User: What is the target?

Reply: It is a DUF3152 domain-containing protein from Actinomycetes, possibly one domain of a longer chain.

User: Here is the target sequence: MVLATGGVLAGAPLFSGVSDRGALPVDVDQPRRPDAQVGPGLVGAQPVHPGAVVKRKEPRAVPEAGSGEFEVAAAPDLLPGSADVAYTVEVERPLPFTPAEVAREVEATLRDPRSWGGRLGVTLRRVEARPGLRILLATPATTDALCAPLDTAGRVSCRNGPLVVLNAVRWASAVPWYADAVSSYRTYVVNHEVGHALGRPHQRCPGPGSPAPVMQQQTYGLQGCRRSVWPSPAEVGGS

And here is the starting nanobody: DVQLVESGGGLVQPGGSLRLSCAASESLSRFDVMAWYRQGPGEQRELVAVIGTLDYIKYADSVKGRFTISRDNAKNMVYLLMSNLRPEDTAVYYCNRLGYRPWGQGTQVTVSS

A model of the two together, with the target as the first chain:
């Protein structure tokens, strides 16, 4: 199986420092059985935001399928100078997330000094047009289609060439061990999938109680690690 | 940019067959995911069939067993063979390189007695 990923397909803009060769293995998390597993997810997640329960009238659920048409978030302030990675943030219609709100979260993560840009000295700039990397928030059906033949089962995100495909169900609800910290899960998945675009390989939990590497497939479980959403020093220093 | 042109639509009776074609203006990569979508009157565009890397194929439940997607990378063509057509298959059908723009203009399929 070879899903050749990377900007190589897209003519490789400033991804030159990020060879997709290092990411040839498809970087989608292997699906676990559905979240029918009860335990922690239901126990801790429902009132995870007691004072800020999003007032969602039913059905504020993420639709299973969408149009395949993506709306690009406006980039009202262009950063001067060239960037090593120009990226867009795009949201599939009719997902219940605005492009602007998704872009703010993604950009906040990627600008943080703890993220790949700060740790590797790589400049990532959000743009409205002509990106080298496209960050797409997609319905489960569109994610599965873009991530095939890996079985995403509508539950995981992936990287496909210049596309980082974020699964909207996970964006909305995370996984049980992140249920009380959905924004942290969003930080993790952005760093994880962008890490693949920068050539970073998957990592395993280095031992119980350790912080999970951001390149660990935390959507499948923590394997005894503590959840962690930023690149670790080891992930910065090596491959 | 890859331009896509759909053709082969038309008026057909229930139970009939049509073959839609999608011509790409330049070579498609073996990593491109090609899809057929359709949009009925007043409805949102919906995914009908996908052919992806390693010729992975998936169909919407509503068309499974009746529609067949295929492609010929040497000719830069994607096809949708539609059999046993029903009135609810009436829609504009679009070919798309999934995740990319532009969309083609679409081809109308009308299933009517």
């Amino acid at each position: 199986m070879v899903l050749a990923t990377g900007g190589v397909l897209a003519g490789a803009p400033l991804f030159s420092g990020v060879s997709d060769r290092g990411a040839l293995p498809v970087d989608v998390d292997q699906p676990r059985r559905p979240d029918a597993q009860v335990g922690p997810g239901l126990v801790g997640a429902q009132p995870v935001h007691p004072g800020a329960v999003v007032k969602r009238k039913e059905p504020r659920a993420v639709p299973e399928a969408g149009s395949g048409e993506f709306e690009v978030a406006a980039a009202p302030d262009l950063l001067p100078g060239s960037a090593d990675v120009a990226y867009t943030v795009e949201v599939e219609r009719p997902l219940p997330f605005t492009p602007a709100e998704v872009a703010r979260e993604v950009e906040a993560t990627l600008r943080d000094p703890r993220s790949w840009g700060g740790r590797l000295g790589v400049t990532l700039r959000r743009v409205e047009a002509r990106p080298g990397l496209r960050i797409l928030l997609a319905t489960p059906a569109t994610t599965d289609a873009l991530c095939a033949p890996l079985d995403t089962a509508g539950r995981v995100s992936c990287r496909n060439g210049p596309l980082v495909v974020l699964n909207a169900v996970r964006w909305a609800s995370a996984v049980p061990w992140y249920a009380d910290a959905v924004s942290s899960y969003r930080t993790y998945v952005v760093n994880h999938e962008v890490g693949h675009a920068l050539g970073r390989p998957h990592q395993r939990c280095p031992g119980p109680g350790s912080p999970a590497p951001v390149m660990q497939q935390q959507t499948y479980g923590l394997q005894g690690c503590r959840r962690s959403v930023w690149p670790s020093p080891a992930e910065v220093g090596g491959s | 940019d890859v331009q896509l042109v759909e053709s082969g639509g038309g008026l057909v009776q229930p139970g009939g067959s049509l073959r839609l074609s999608c011509a790409a203006s330049e070579s498609l990569s073996r990593f491109d995911v090609m899809a057929w979508y359709r949009q009925g009157p007043g409805e949102q565009r919906e995914l009908v069939a996908v052919i992806g890397t390693l010729d992975y194929i998936k169909y919407a439940d509503s068309v499974k067993g009746r529609f067949t997607i295929s492609r010929d990378n040497a000719k830069n063509m994607v096809y949708l063979l539609m059999s046993n057509l029903r009135p609810e298959d009436t829609a504009v059908y679009y070919c798309n390189r999934l995740g990319y723009r532009p969309w083609g203009q679409g081809t109308q399929v009308t299933v009517s007695s």

Where do they meet?

Reply: The site combines a helical stretch of the target, including Ala145 and Leu146, with strand residues such as Phe70, Arg134 and Leu163, and loops around Glu64 to Glu69 and Pro149. Numbering is sequential along each chain, not by an antibody scheme. All structures and effects on binding here are computed rather than measured.

User: Is binding impaired by Leu54Ile in the nanobody?

Reply: Yes, it is predicted to be impaired, so the starting design remains the running best. Leu54, in CDR2, only grazes target Pro149, and the isoleucine candidate cannot be placed reliably. So faint a contact does not explain the loss.

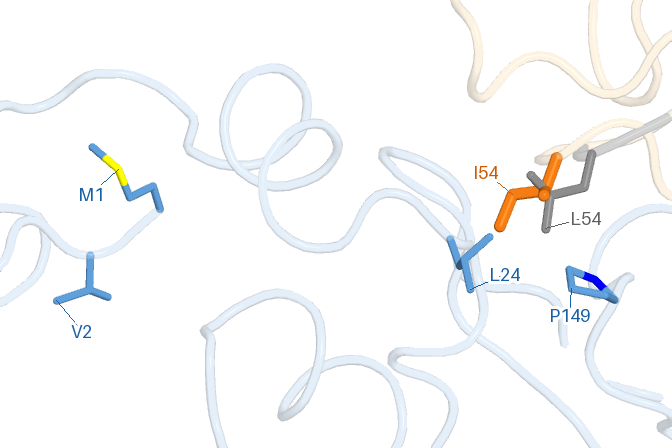
Leu54Ile with target Leu24 and Pro149, showing the old side chain in gray, the new one in orange and target residues in blue. Only one of the repeated predictions is pictured each time, with dashes for its possible hydrogen bonds; only those that persist from model to model count as bonds in the text.

User: Should I expect Gly99Asn to boost binding?

Reply: No, expect a decline. Gly99, in CDR3, hydrogen-bonds through its backbone to target Arg134. Asparagine yields no dependable pose, perhaps because its polar side chain is too large for this spot. Glycine stays.

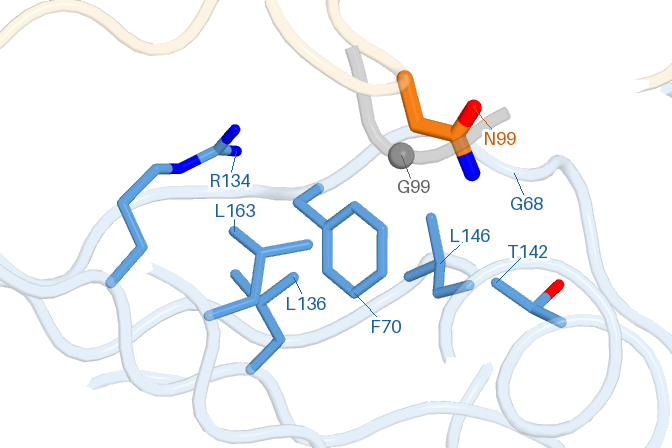
Gly99Asn with target Phe70, Arg134 and Leu146.

User: Does Leu98Val strengthen or weaken the complex?

Reply: It strengthens the modelled complex and is carried forward. In CDR3, Leu98 lies against target Thr142, Ala145 and Leu146, while valine keeps only Leu146. The nanobody shifts, bringing its Val33 onto target Ala145 and its Leu54 onto target Pro149, which its Tyr56 leaves. A shorter hydrophobic side chain may let the neighbouring loops settle closer.

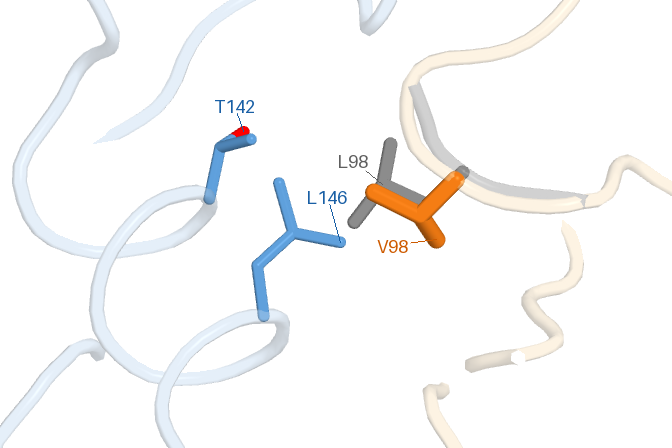
Leu98Val with target Thr142 and Leu146, the old binder overlaid on the new pose.

User: Is the interaction likely to be reinforced by Phe31Asp?

Reply: Yes, reinforcement is predicted, and this candidate becomes the running best. Phe31, in CDR1, hardly reaches target Asn160, whereas aspartate rests against target Pro25 in a shifted pose. Aspartate may suit a fairly exposed position, but the contacts offer no clear explanation.

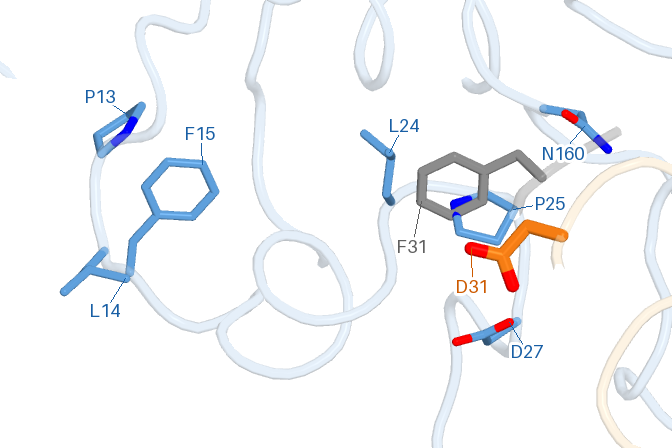
Phe31Asp with target Pro25 and Asn160.

User: I'm deciding whether to order Val33Pro with Leu54Asp. Does it bind better or worse than the running best?

Reply: Better; predicted binding improves, and both are kept. Proline in CDR1 retains valine's contacts with target Ala145 and Leu146, and aspartate in CDR2 still meets target Pro149. The gains appear elsewhere as the pose moves: binder Leu47 forms a backbone-to-backbone hydrogen bond with target Gly66, and binder Lys58 gains a salt bridge to target Asp144. Proline may stiffen its loop, but neither substitution can be credited alone.

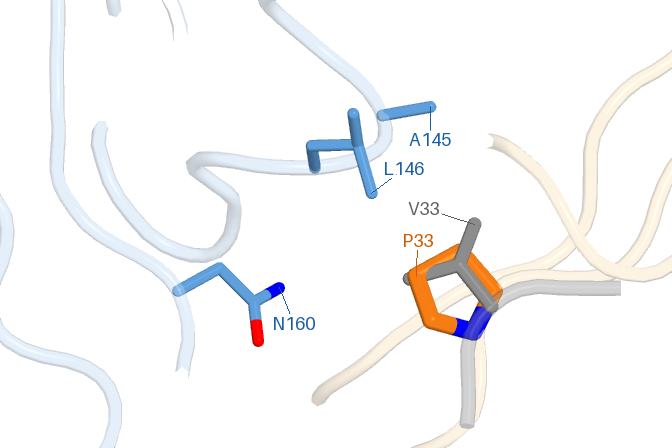
Val33Pro with target Ala145, Leu146 and Asn160.

User: What is your verdict on Val98Ser: a help, a hindrance, or neither?

Reply: A major hindrance in the prediction, so valine stays. In the running best, binder Val98 sits against target Ala145 and Leu146; with serine, no convincing complex emerges. A small hydroxyl side chain is probably a poor partner for that nonpolar helix surface.

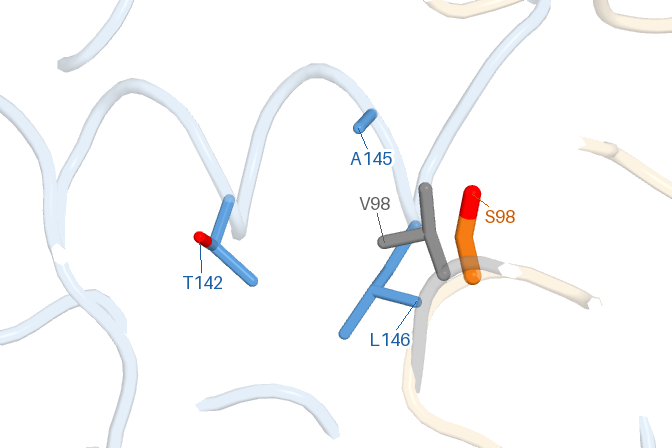
Val98Ser with target Thr142, Ala145 and Leu146.

User: Is binding impaired by Pro33Tyr, Tyr56Phe and Tyr100Asn together?

Reply: Yes, predicted binding is severely impaired, and none is kept. Beforehand, binder Pro33 contacts target Ala145 and Leu146, binder Tyr56 covers target Asp144, Ala145 and Ala148, and binder Tyr100 leans on target Leu163. The candidate has no trustworthy pose. Crowding at the helix or losing the CDR3 ring could contribute, but the effects cannot be separated.

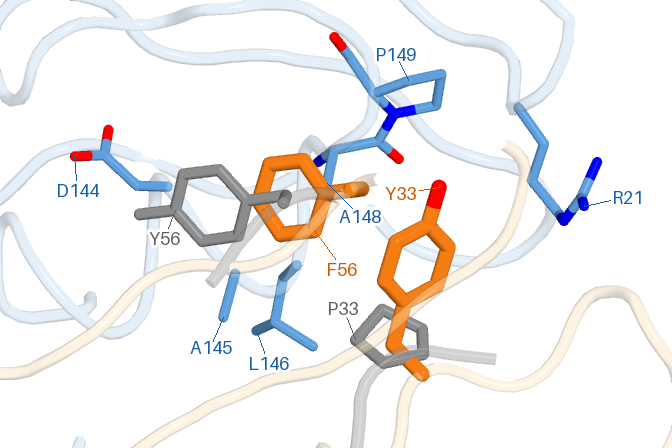
Pro33Tyr and Tyr56Phe with target Asp144, Ala145, Leu146 and Ala148.

User: Should I expect Tyr100Phe to boost binding?

Reply: No, expect a decline, so tyrosine remains. This CDR3 residue loses its packing against target Leu163, and phenylalanine merely brushes target Arg134. Only the hydroxyl differs, which suggests that it helps position the ring or suits the partly polar surroundings.

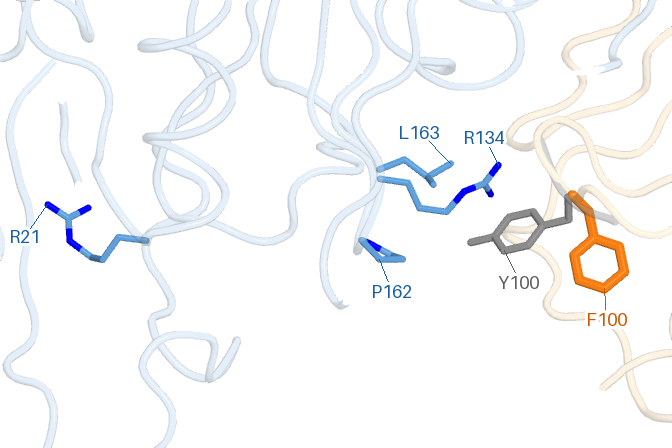
Tyr100Phe with target Arg134, Pro162 and Leu163.

User: Does Thr53Ile strengthen or weaken the complex?

Reply: It does neither, as computed, and the running best stands. Both side chains at this CDR2 position only skim target Ala148 and Pro149, so the extra hydrophobic bulk seems to find little use. The pose shifts and binder Trp103 loses contact with target Glu69, without evident net cost.

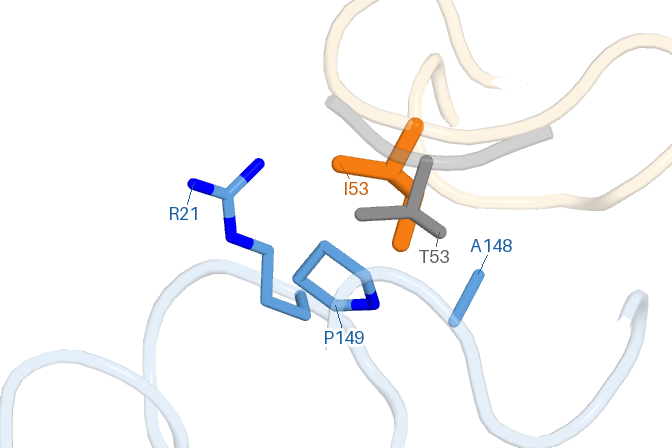
Thr53Ile with target Ala148 and Pro149.

User: Is the interaction likely to be reinforced by Lys58Met with Gly99Ala?

Reply: No, it is predicted to be undermined, and the pair is dropped. In CDR2, Lys58 forms salt bridges with target Glu64 and Asp144, which methionine trades for packing against target Ala141. Binder Ala99 keeps the backbone bond to target Arg134 and adds contacts with target Phe70 and Leu146. The pose moves, and binder Arg101 loses a salt bridge to target Glu90. The lost charge pairing plausibly outweighs the added packing.

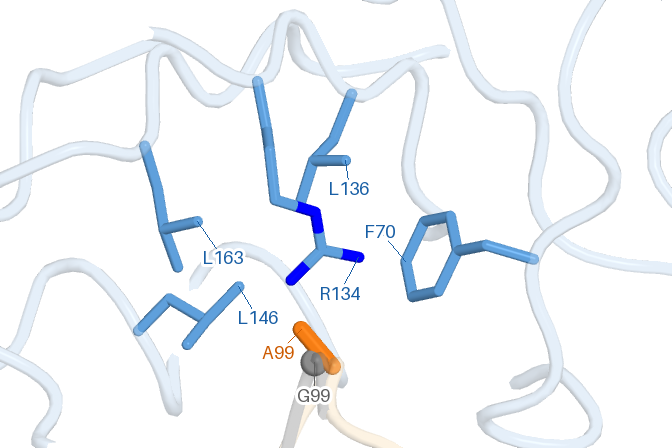
Gly99Ala with target Phe70, Arg134 and Leu146.

User: Before I order Tyr56Leu, Arg97Ser and Tyr100Thr together, is that candidate better or worse than the running best?

Reply: Much worse; predicted binding drops steeply, so it is set aside. It removes the binder's Tyr56 ring from the target helix and its Tyr100 ring from target Leu163, and no reliable pose results. Binder Arg97 has no persistent target contact, though it might support the shape of CDR3. Lost aromatic packing is a reasonable guess, with no single substitution isolated.

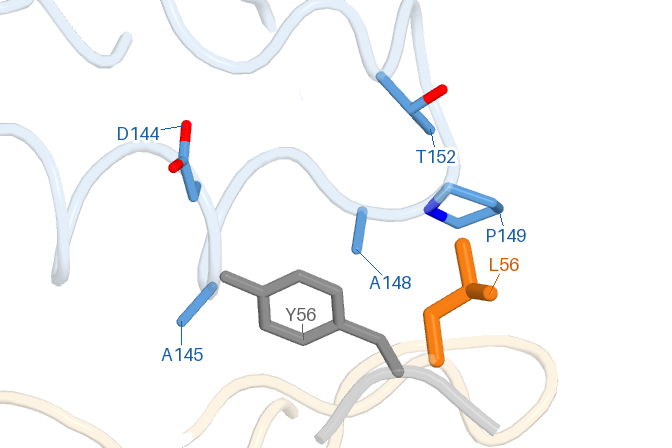
Tyr56Leu with target Asp144, Ala145 and Ala148.

User: What about Thr53Ala, Gly99Ala and Arg101Lys: a help, a hindrance, or neither?

Reply: A predicted help, and all three join the running best. The pose shifts, with binder Ala53 as marginal to target Ala148 and Pro149 as threonine. Binder Ala99 preserves the backbone bond to target Arg134 and adds packing against target Leu146.

In CDR3, Arg101 hydrogen-bonds to the backbone of target Phe70 and pairs with target Glu90, but also lies near the target's positive Arg134. Lysine gives up all of that and just grazes Phe70. Reduced repulsion and the added methyl contact may compensate, although the gain belongs to the group.

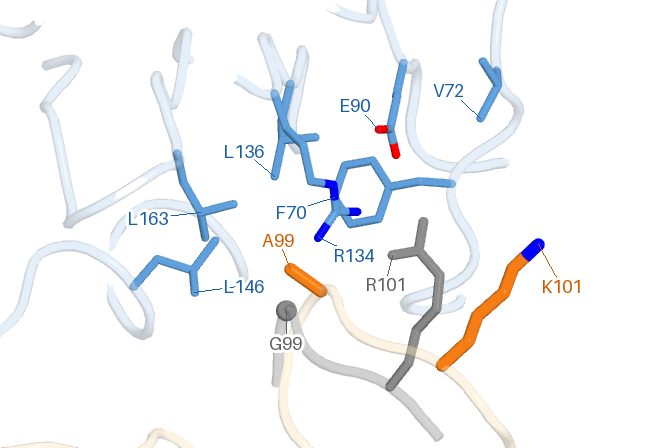
Gly99Ala and Arg101Lys with target Phe70, Glu90, Arg134 and Leu146.

User: Is binding impaired by the reversal Asp31Phe?

Reply: No, computed binding is preserved, and the running best keeps aspartate. The pose moves, but neither residue holds a steady target contact from this CDR1 position. Aspartate's earlier advantage apparently depends on the surrounding sequence or pose.

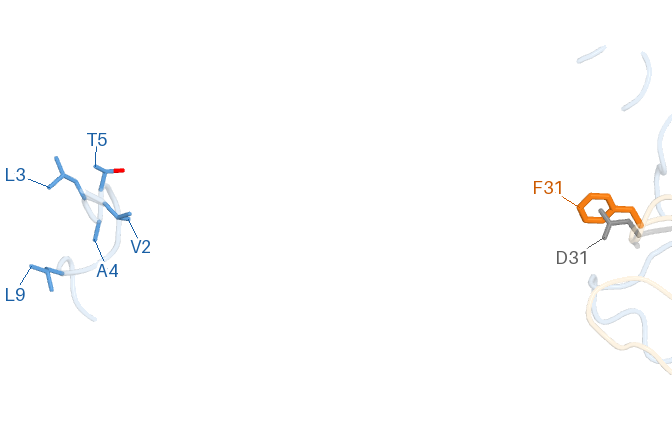
Asp31Phe with target Val2, Leu3 and Leu9.

User: Should I expect Tyr56Phe with Ala99Ser to boost binding?

Reply: No, expect a large decline; neither is adopted. Binder Phe56 keeps tyrosine's contacts with target Asp144, Ala145 and Ala148. Binder Ser99 retains the backbone bond to target Arg134, adds another hydrogen bond to it, and touches target Phe70 instead of Leu146.

As the pose shifts, binder Leu47 loses its bond to target Gly66, while binder Tyr100 and Trp103 leave target Leu163 and Gly68, respectively. An added hydrogen bond can thus accompany a poorer overall fit, though either substitution could be responsible.

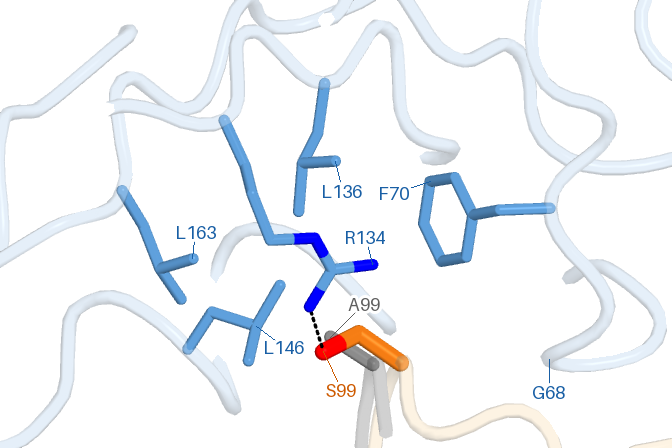
Ala99Ser with target Phe70, Arg134 and Leu146.

User: Which design is best overall?

Reply: The one carrying Phe31Asp, Val33Pro, Thr53Ala, Leu54Asp, Leu98Val, Gly99Ala and Arg101Lys. It is predicted to bind far better than the start, with a confidently modelled interface.

Its sequence is: DVQLVESGGGLVQPGGSLRLSCAASESLSRDDPMAWYRQGPGEQRELVAVIGADDYIKYADSVKGRFTISRDNAKNMVYLLMSNLRPEDTAVYYCNRVAYKPWGQGTQVTVSS

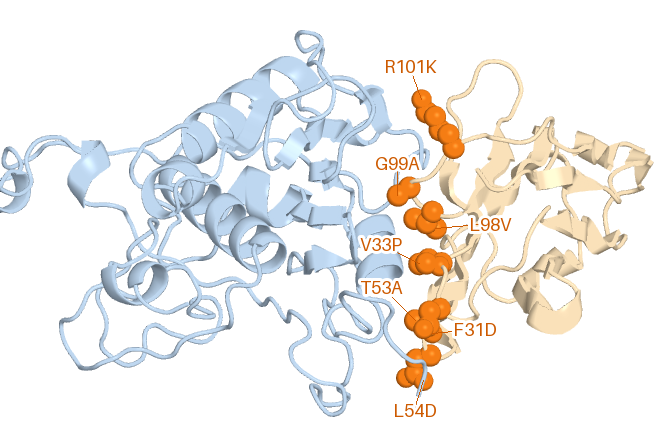
The whole final complex, with the target in pale blue, the binder in pale orange and side chains that differ from the start as orange spheres.

User: What does this target want from a binder?

Reply: The predictions favor compact nonpolar side chains against target Ala145 and Leu146. The clearest case is binder Val98, which beats both leucine and serine; Pro33 and Ala99 fit the pattern, though their support comes from combined substitutions. Around them, binder Tyr56 covers the helix, and binder Tyr100, preferred over phenylalanine, meets target Leu163.

The favored polar anchors are the backbone of binder Ala99 to target Arg134, the backbone of binder Leu47 to target Gly66, and the binder's positive Lys58, finally paired with target Glu64. The nanobody's framework residues Tyr37, Arg45 and Trp103 hold the target loop from Ser67 to Glu69, although no substitution tests them. Binder positions 31 and 53 look more tolerant.

The predictions argue against serine at binder position 98 and asparagine at 99. Less directly, they disfavor serine at 99, a bulky ring at 33, an uncharged residue at 58, and replacing Tyr56.